# Fitting a minibinder to ribosomal protein S17

The surface covered by this binder is a stretch of β-strands on 30S ribosomal protein S17 from Tremblaya princeps, where small hydrophobic side chains lie among many arginines. The binder, an 80-residue miniprotein, meets it mainly with strands of its own.

Target sequence: MARRRQGVVLRKVCPTTAVVALRSVRRHKLYKRSTVAVLRVFAHDPRRTTSAGSTATVRECRPVSRTKSWIVEYGA

Starting binder: ENIIERVARNKDRVRSLEREGDVYFLTFEAEEDGEIREYLIIFMEKDGRIFVFPDEDRVIEYPRSYAERMRRVVREVESQ

Modelled complex:
């Protein structure tokens, strides 16, 4: 399975950097309970295609900068 | 039938509602297969429309009238 994830673009730090919300699911087998949290990541967007309120497909990559270790994929 | 109406019907099961700018993060719980599962719905208002992200696979755009309905649901959840 690809390491790609879909998320929601919350905002742009600058034209080439987007903050993307991803879902993080935790499961507590002892309590038979699942919880979900938001994981906020900085994603590199060199083609400047993302805007707040849109979706983006991202994947982990080697850090582009100190805080930016995700990149926007340009599929179709 | 639609996600906004499903949230309104299940407002008593809402566990959290958080806001970041024009974006809302709503979690609710349901029991499935003997487990309690929490679900996250992300929605935001943009240009009078509301965009709802019920899971990783979908985005659903609703017209302006649904934005008003969603605001009412938010107020009801916050008053509990």
């Amino acid at each position: 399975m690809a390491r790609r994830r879909q998320g929601v673009v919350l905002r742009k730090v600058c034209p080439t950097t987007a903050v993307v919300a991803l879902r993080s699911v935790r499961r507590h087998k002892l309590y038979k309970r699942s919880t979900v949290a938001v994981l906020r990541v900085f994603a590199h967007d060199p083609r400047r295609t993302t805007s707040a309120g849109s979706t983006a497909t991202v994947r982990e990559c080697r850090p582009v900068s100190r805080t930016k270790s995700w990149i926007v994929e340009y599929g179709a | 039938e639609n996600i906004i109406e499903r949230v309104a019907r299940n407002k008593d099961r809402v566990r959290s509602l958080e806001r970041e700018g024009d974006v809302y993060f709503l979690t609710f719980e349901a029991e499935e297969d003997g487990e309690i599962r929490e679900y996250l719905i992300i929605f935001m208002e943009k240009d009078g429309r509301i965009f709802v992200f019920p899971d990783e696979d979908r985005v659903i755009e609703y017209p302006r009238s649904y934005a008003e309905r969603m605001r009412r649901v938010v107020r009801e959840v916050e008053s509990q």

All structures and outcomes here are computed predictions, and none has been checked by experiment.

At the start, the binder's third strand pairs with the target backbone around K32 to V36. Its hydrophobic residues rest against target V8, L10, V36 and V38, and its glutamates reach several target arginines. Each step mutates the running best and is compared with it.

## Step 1. F53N

In this binder, F53N is predicted to boost binding. Binder F53, on the fourth strand, lies against target V8 and T55 and has a backbone hydrogen bond with target R23. Asparagine gives up T55, keeps the other two contacts and adds a second hydrogen bond to R23. Elsewhere, binder F25 comes to rest against target R40.

An amide can accept a hydrogen bond from arginine, so it probably suits this partly polar spot better than a phenyl ring. F53N is carried forward.

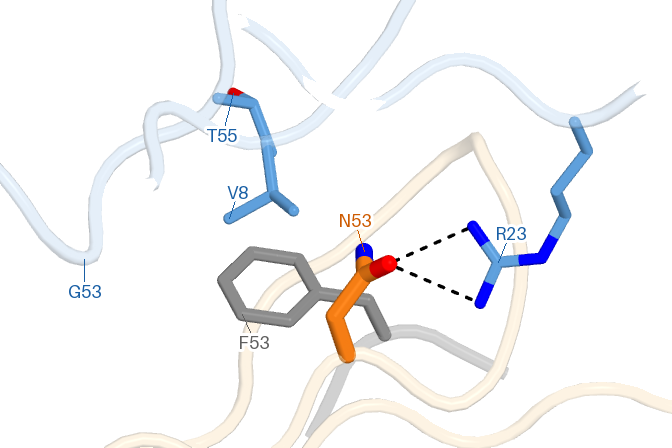
F53N beside target V8, R23, G53 and T55, with the old side chain in gray, the new one in orange and target residues in blue. In every panel, a dashed line is a polar contact in that particular model; the description keeps to bonds found in a majority of the models.

## Step 2. R58Y

With R58Y in place, the binder plausibly binds much worse, according to the model. Binder R58 sits in a loop and only grazes target T55, yet the tyrosine variant has no reliable placement on the target. So light a contact does not explain the result. The running best keeps R58.

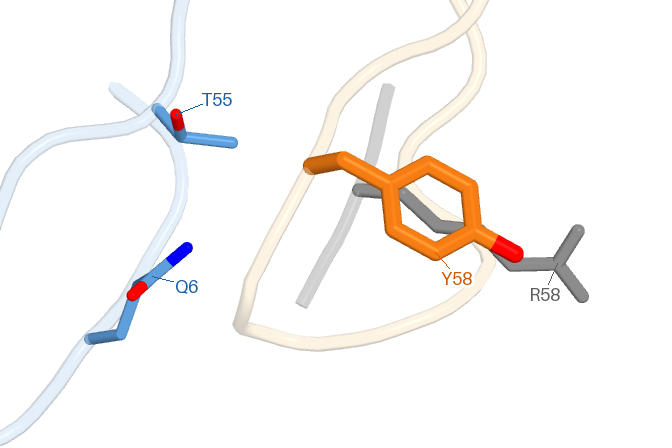
R58Y near target Q6 and T55, with the variant laid onto the earlier design's pose.

## Step 3. E29Q

On this prediction, E29Q would make binding much weaker. Binder E29, on the second strand, forms a salt bridge with target R33, whereas glutamine finds no lasting partner. The binder shifts, gaining some hydrophobic contacts but losing others, along with the backbone pairing of its I36 with target K32 and the salt bridge from its E18 to target R40.

Glutamine has nearly the shape of glutamate, which points to the charge as the useful feature. E29 stays.

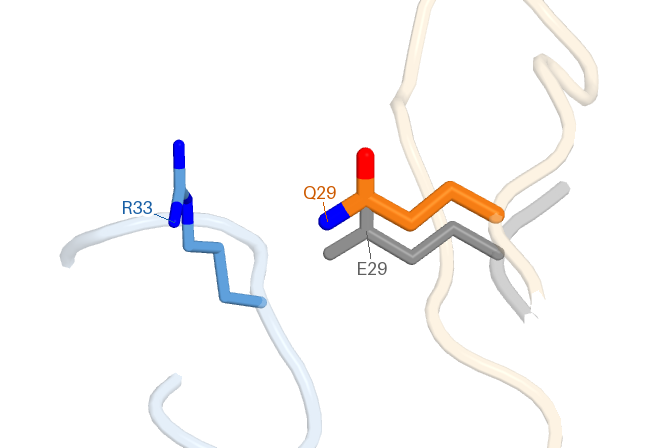
E29Q and target R33.

## Step 4. E38N

E38N sharply reduces the binder's predicted affinity. Binder E38, on the third strand, pairs with the backbone of target S34, lies along T35 and V36, and hydrogen-bonds to the V36 backbone. With asparagine, no dependable complex emerges.

The shorter, neutral side chain may fail to reach the same partners, and asparagine is also less comfortable in a β-strand. E38 is retained.

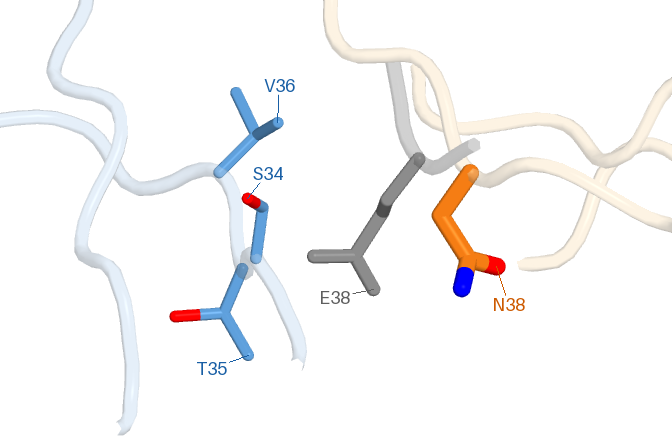
E38N with target S34, T35 and V36.

## Step 5. E35D

With E35D in place, the binder is expected to hold the target better. Binder E35, on the third strand, forms a salt bridge with target R27 and leans on K32. Aspartate, one carbon shorter, keeps neither contact, and the pose shifts. Binder I36 loses its contacts with target K32, R33 and S34. In exchange, binder T27 meets target V36, E38 gains a backbone hydrogen bond with target R23, and R49 bonds to the backbone of target G53.

Any benefit seems to come from the new seating, since the aspartate has no steady partner. E35D joins F53N in the running best.

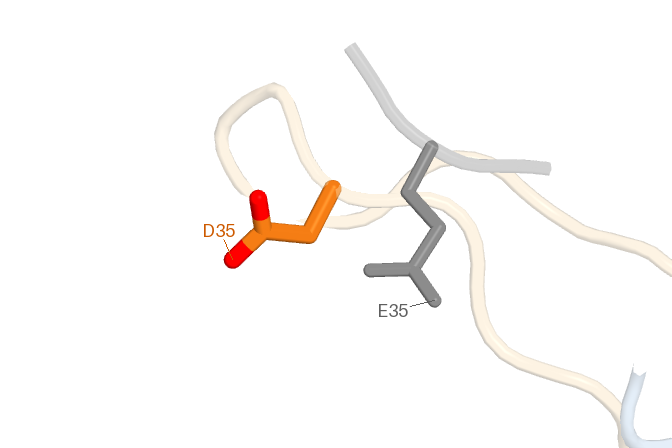
E35D, with the old binder laid onto the new pose and no target residue close enough to be drawn.

## Step 6. E56W

The prediction is that E56W would weaken binding greatly. In the running best, binder loop residue E56 forms salt bridges with target R3 and R5, rests against R5 and pairs with the backbone of Q6. The tryptophan variant cannot be placed with confidence.

A bulky, neutral ring cannot replace a carboxylate that serves two arginines, which is a likely reason. E56 stays.

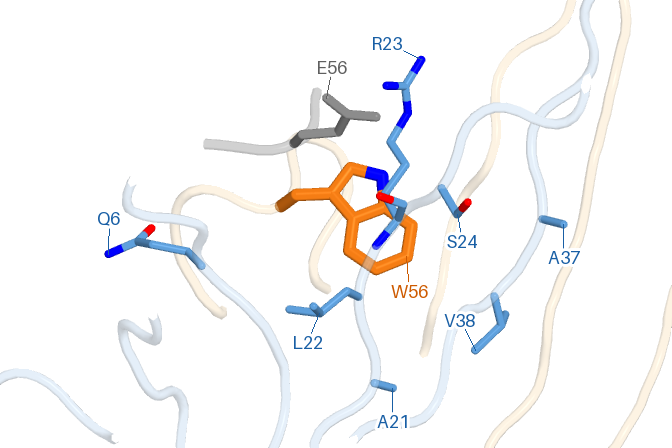
E56W laid onto the earlier design's pose, with target Q6, A21, L22, R23, S24, A37 and V38.

## Step 7. D35E/M44F/F51V

In this binder, D35E/M44F/F51V improves predicted binding. The restored E35 recovers its contacts with target R27 and K32. On the third strand, binder M44 touches target L10 and G53, while F44 spreads across V8, G53, S54 and T55. On the fourth, binder F51 covers target V8 and T55, but the smaller V51 only brushes T55.

In effect, the ring over V8 and T55 now comes from a neighboring strand. Binder V23 also gains target V8 and L10, and F25 gains A21, though contacts with target R40 and V36 are lost elsewhere. No single mutation can take the credit, and all three are carried forward.

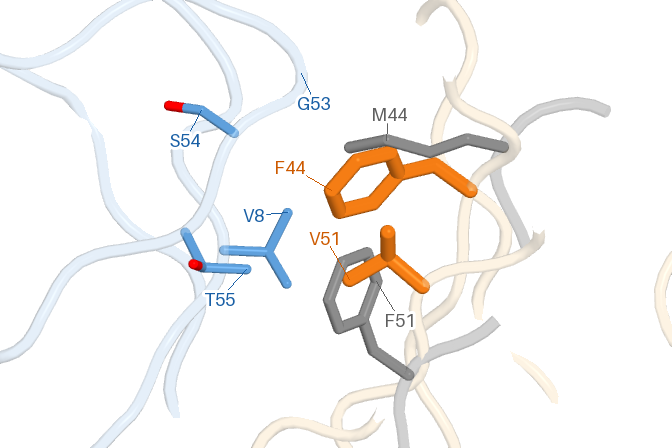
M44F/F51V with target V8, G53, S54 and T55, with the old binder laid onto the new pose.

## Step 8. D55G

With D55G in place, the modelled binder binds far worse. Binder D55, in a loop, only skims target Q6 and R23, and glycine still skims R23. The losses appear elsewhere: binder L40 leaves target V38, N53 leaves V8, and E56 no longer rests on R3.

Glycine may loosen a loop that positions these residues, and it also removes a negative charge near a basic surface. D55 is kept.

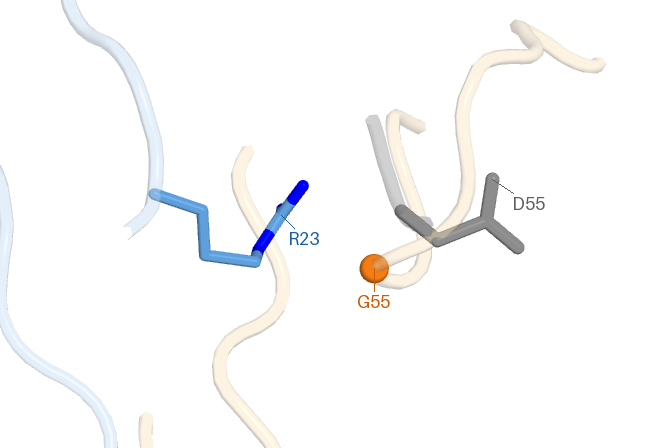
D55G and target R23.

## Step 9. F44Y

On this prediction, F44Y would make binding far weaker. Tyrosine keeps all of the phenylalanine's contacts with target V8, G53, S54 and T55, and adds a hydrogen bond to the T55 backbone.

The contacts do not account for the drop. One possibility is that the hydroxyl costs more to remove from water than the new bond repays. F44 stays.

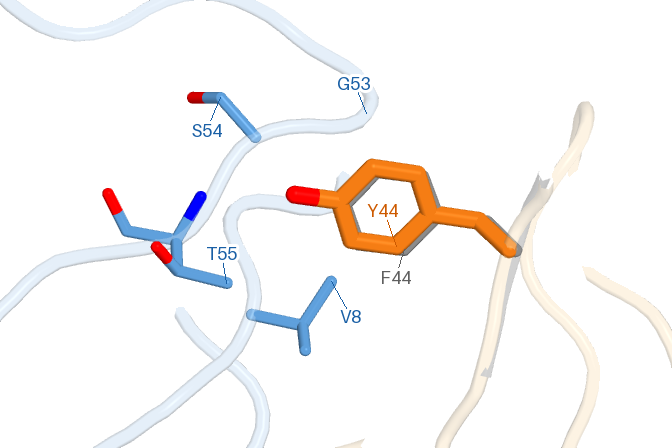
F44Y against target V8, G53, S54 and T55.

## Step 10. N53F

N53F strongly reduces predicted binding in this binder. Phenylalanine regains target T55 but gives up the extra hydrogen bond to R23. Nearby, binder E56 loses its hold on target R3 and its backbone pairing with Q6.

This reversal agrees with step 1, now in a different background, and suggests that the ring also disturbs the adjoining loop. N53 remains.

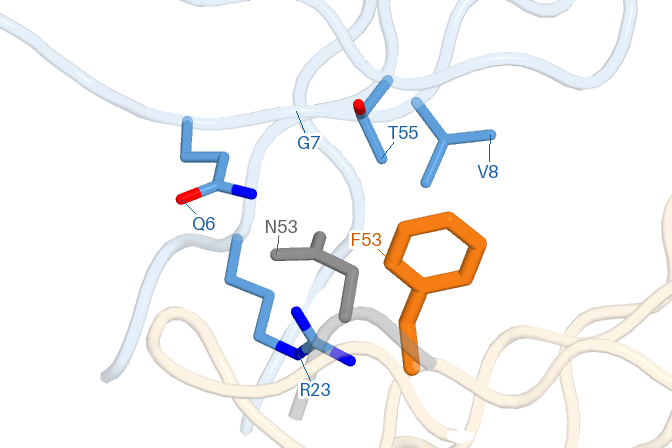
N53F among target Q6, G7, V8, R23 and T55.

## Step 11. F44V

With F44V in place, the binder is expected to bind much less well. Of the four target residues under the ring, valine reaches only G53. Binder V23 leaves target V8, and E35 loses target R27 and K32. New contacts from binder E38 to target R23 and from R49 to target G53 evidently do not compensate.

Valine is probably too short to cover this patch. Taken with tyrosine, it suggests a need for both reach and a nonpolar tip. The running best keeps F44.

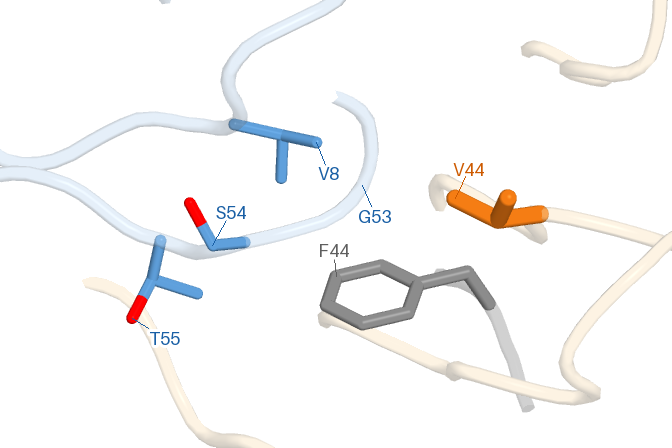
F44V with target V8, G53, S54 and T55.

## Step 12. I36W

By this prediction, I36W would leave binding about the same. Binder I36, on the third strand, pairs with the backbone of target K32 and S34 and rests against R33. Tryptophan keeps only the S34 pairing, and binder R15 comes close to the like-charged target R33.

The side chain may matter little where the main contacts run through the backbone. With no clear gain, I36 stays.

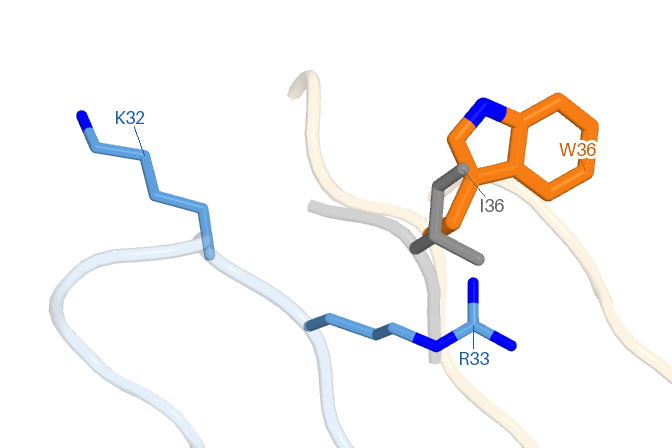
I36W next to target K32 and R33.

## Step 13. V23F/N53F/R58Y

In this binder, V23F/N53F/R58Y is predicted to reduce binding greatly. On the second strand, binder F23 keeps the valine's contacts with target V8 and L10 and adds G53. Binder F53 again trades a hydrogen bond with target R23 for contact with T55, and Y58 loses the arginine's faint touch on target Q6. Meanwhile, binder F44 leaves target V8 and S54, and F25 leaves A21.

The rings may crowd one another. However, N53F and R58Y each fare badly alone, so V23F cannot be judged separately. None is kept.

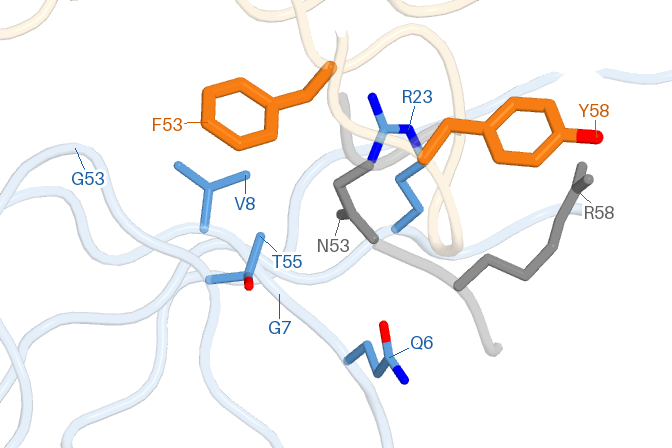
N53F/R58Y with target Q6, G7, V8, R23, G53 and T55.

## Step 14. L40Q/F44N/P54E

With L40Q/F44N/P54E in place, the binder plausibly binds far worse, as no convincing complex is predicted. Binder L40 normally covers target V36 and V38 and has a backbone hydrogen bond with R23. Binder F44 covers the patch around target V8, and loop residue P54 just grazes target R23.

Replacing two hydrophobic side chains with amides probably strips away useful packing, and losing proline may relax the loop, but these effects cannot be separated. The running best is unchanged.

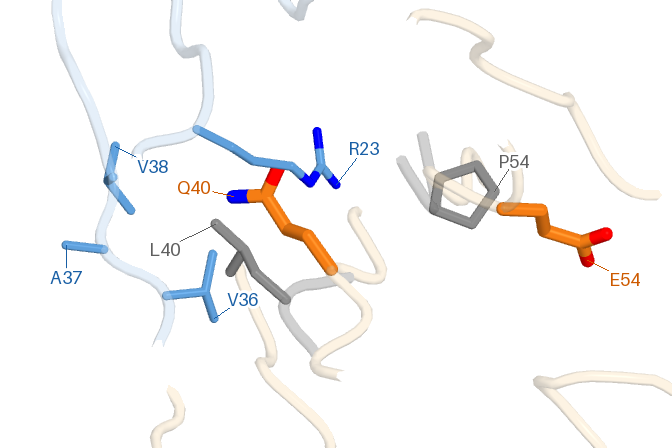
L40Q/P54E laid onto the earlier design's pose, with target R23, V36, A37 and V38.

## Step 15. G34D/I42E/N53Q

On this prediction, G34D/I42E/N53Q would make binding much weaker. Binder loop residue G34 lightly touches target K32, I42 on the third strand lies against target V8 and R23, and N53 hydrogen-bonds to R23. The variant finds no trustworthy pose.

A carboxylate pressed against target V8 could be costly, though a strained turn or an overlong amide could also contribute. All three are set aside.

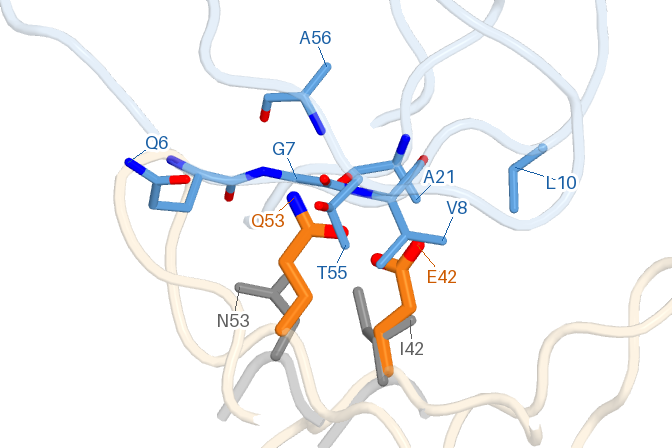
N53Q/I42E laid onto the earlier design's pose, with target Q6, G7, V8, L10, A21, T55 and A56.

## Step 16. D57E

In this binder, D57E does not appreciably alter predicted binding. Binder loop residue D57 forms a salt bridge with target R3, while the longer glutamate only brushes R3 and Q6.

This bridge appears dispensable, perhaps because binder E56 also engages R3 and the loop keeps its charge. D57 stays.

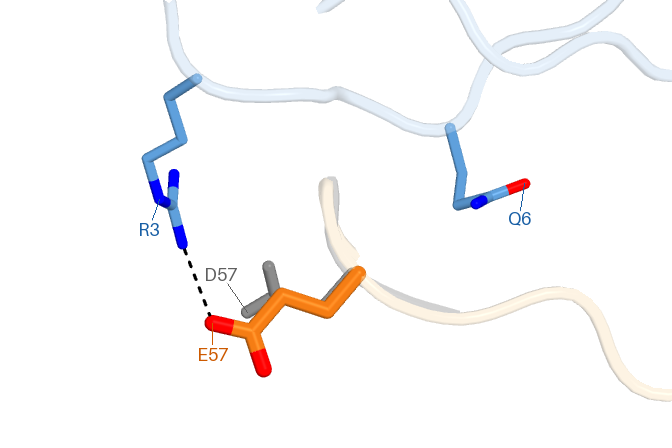
D57E near target R3 and Q6.

## What the target wants from a binder

The best design overall comes from step 7 and differs from the start by M44F/F51V/F53N. It is predicted to bind far better than the starting binder, with a confidently modelled interface.

Final binder: ENIIERVARNKDRVRSLEREGDVYFLTFEAEEDGEIREYLIIFFEKDGRIVVNPDEDRVIEYPRSYAERMRRVVREVESQ

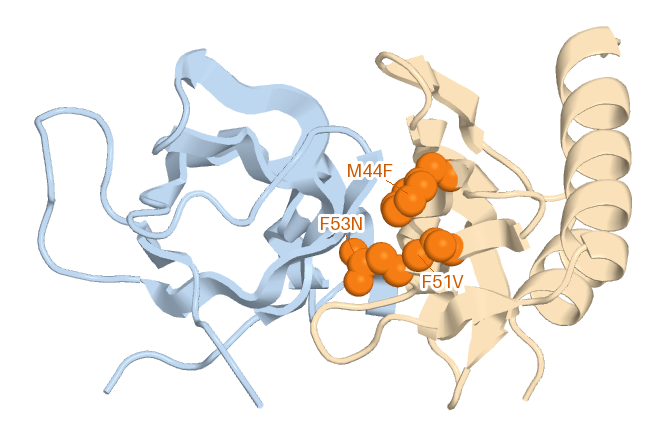
The final complex, with the target in pale blue, the binder in pale orange and the side chains that differ from the start as orange spheres.

The predictions favor a hydrophobic center, with binder V23, F25, L40, I42 and F44 covering target V8, L10, A21, V36 and V38. At binder position 44, phenylalanine does far better than tyrosine or valine. At position 53, asparagine, with its extra hydrogen bond to target R23, is preferred to phenylalanine.

Around that center, they favor acidic side chains: binder E29 facing target R33, E56 facing R3 and R5, and E38 on the strand that pairs with target S34. Binder E20 also bridges to target R11 and R40, though it is never varied. Positions 36 and 57 tolerate the substitutions tried, and position 35 accepts either acid, with different poses.

The changes to avoid, on these predictions, are neutralizing those key glutamates, probably making the center polar, and putting glycine at binder position 55 or tyrosine at 58, even though both loop positions make little contact with the target.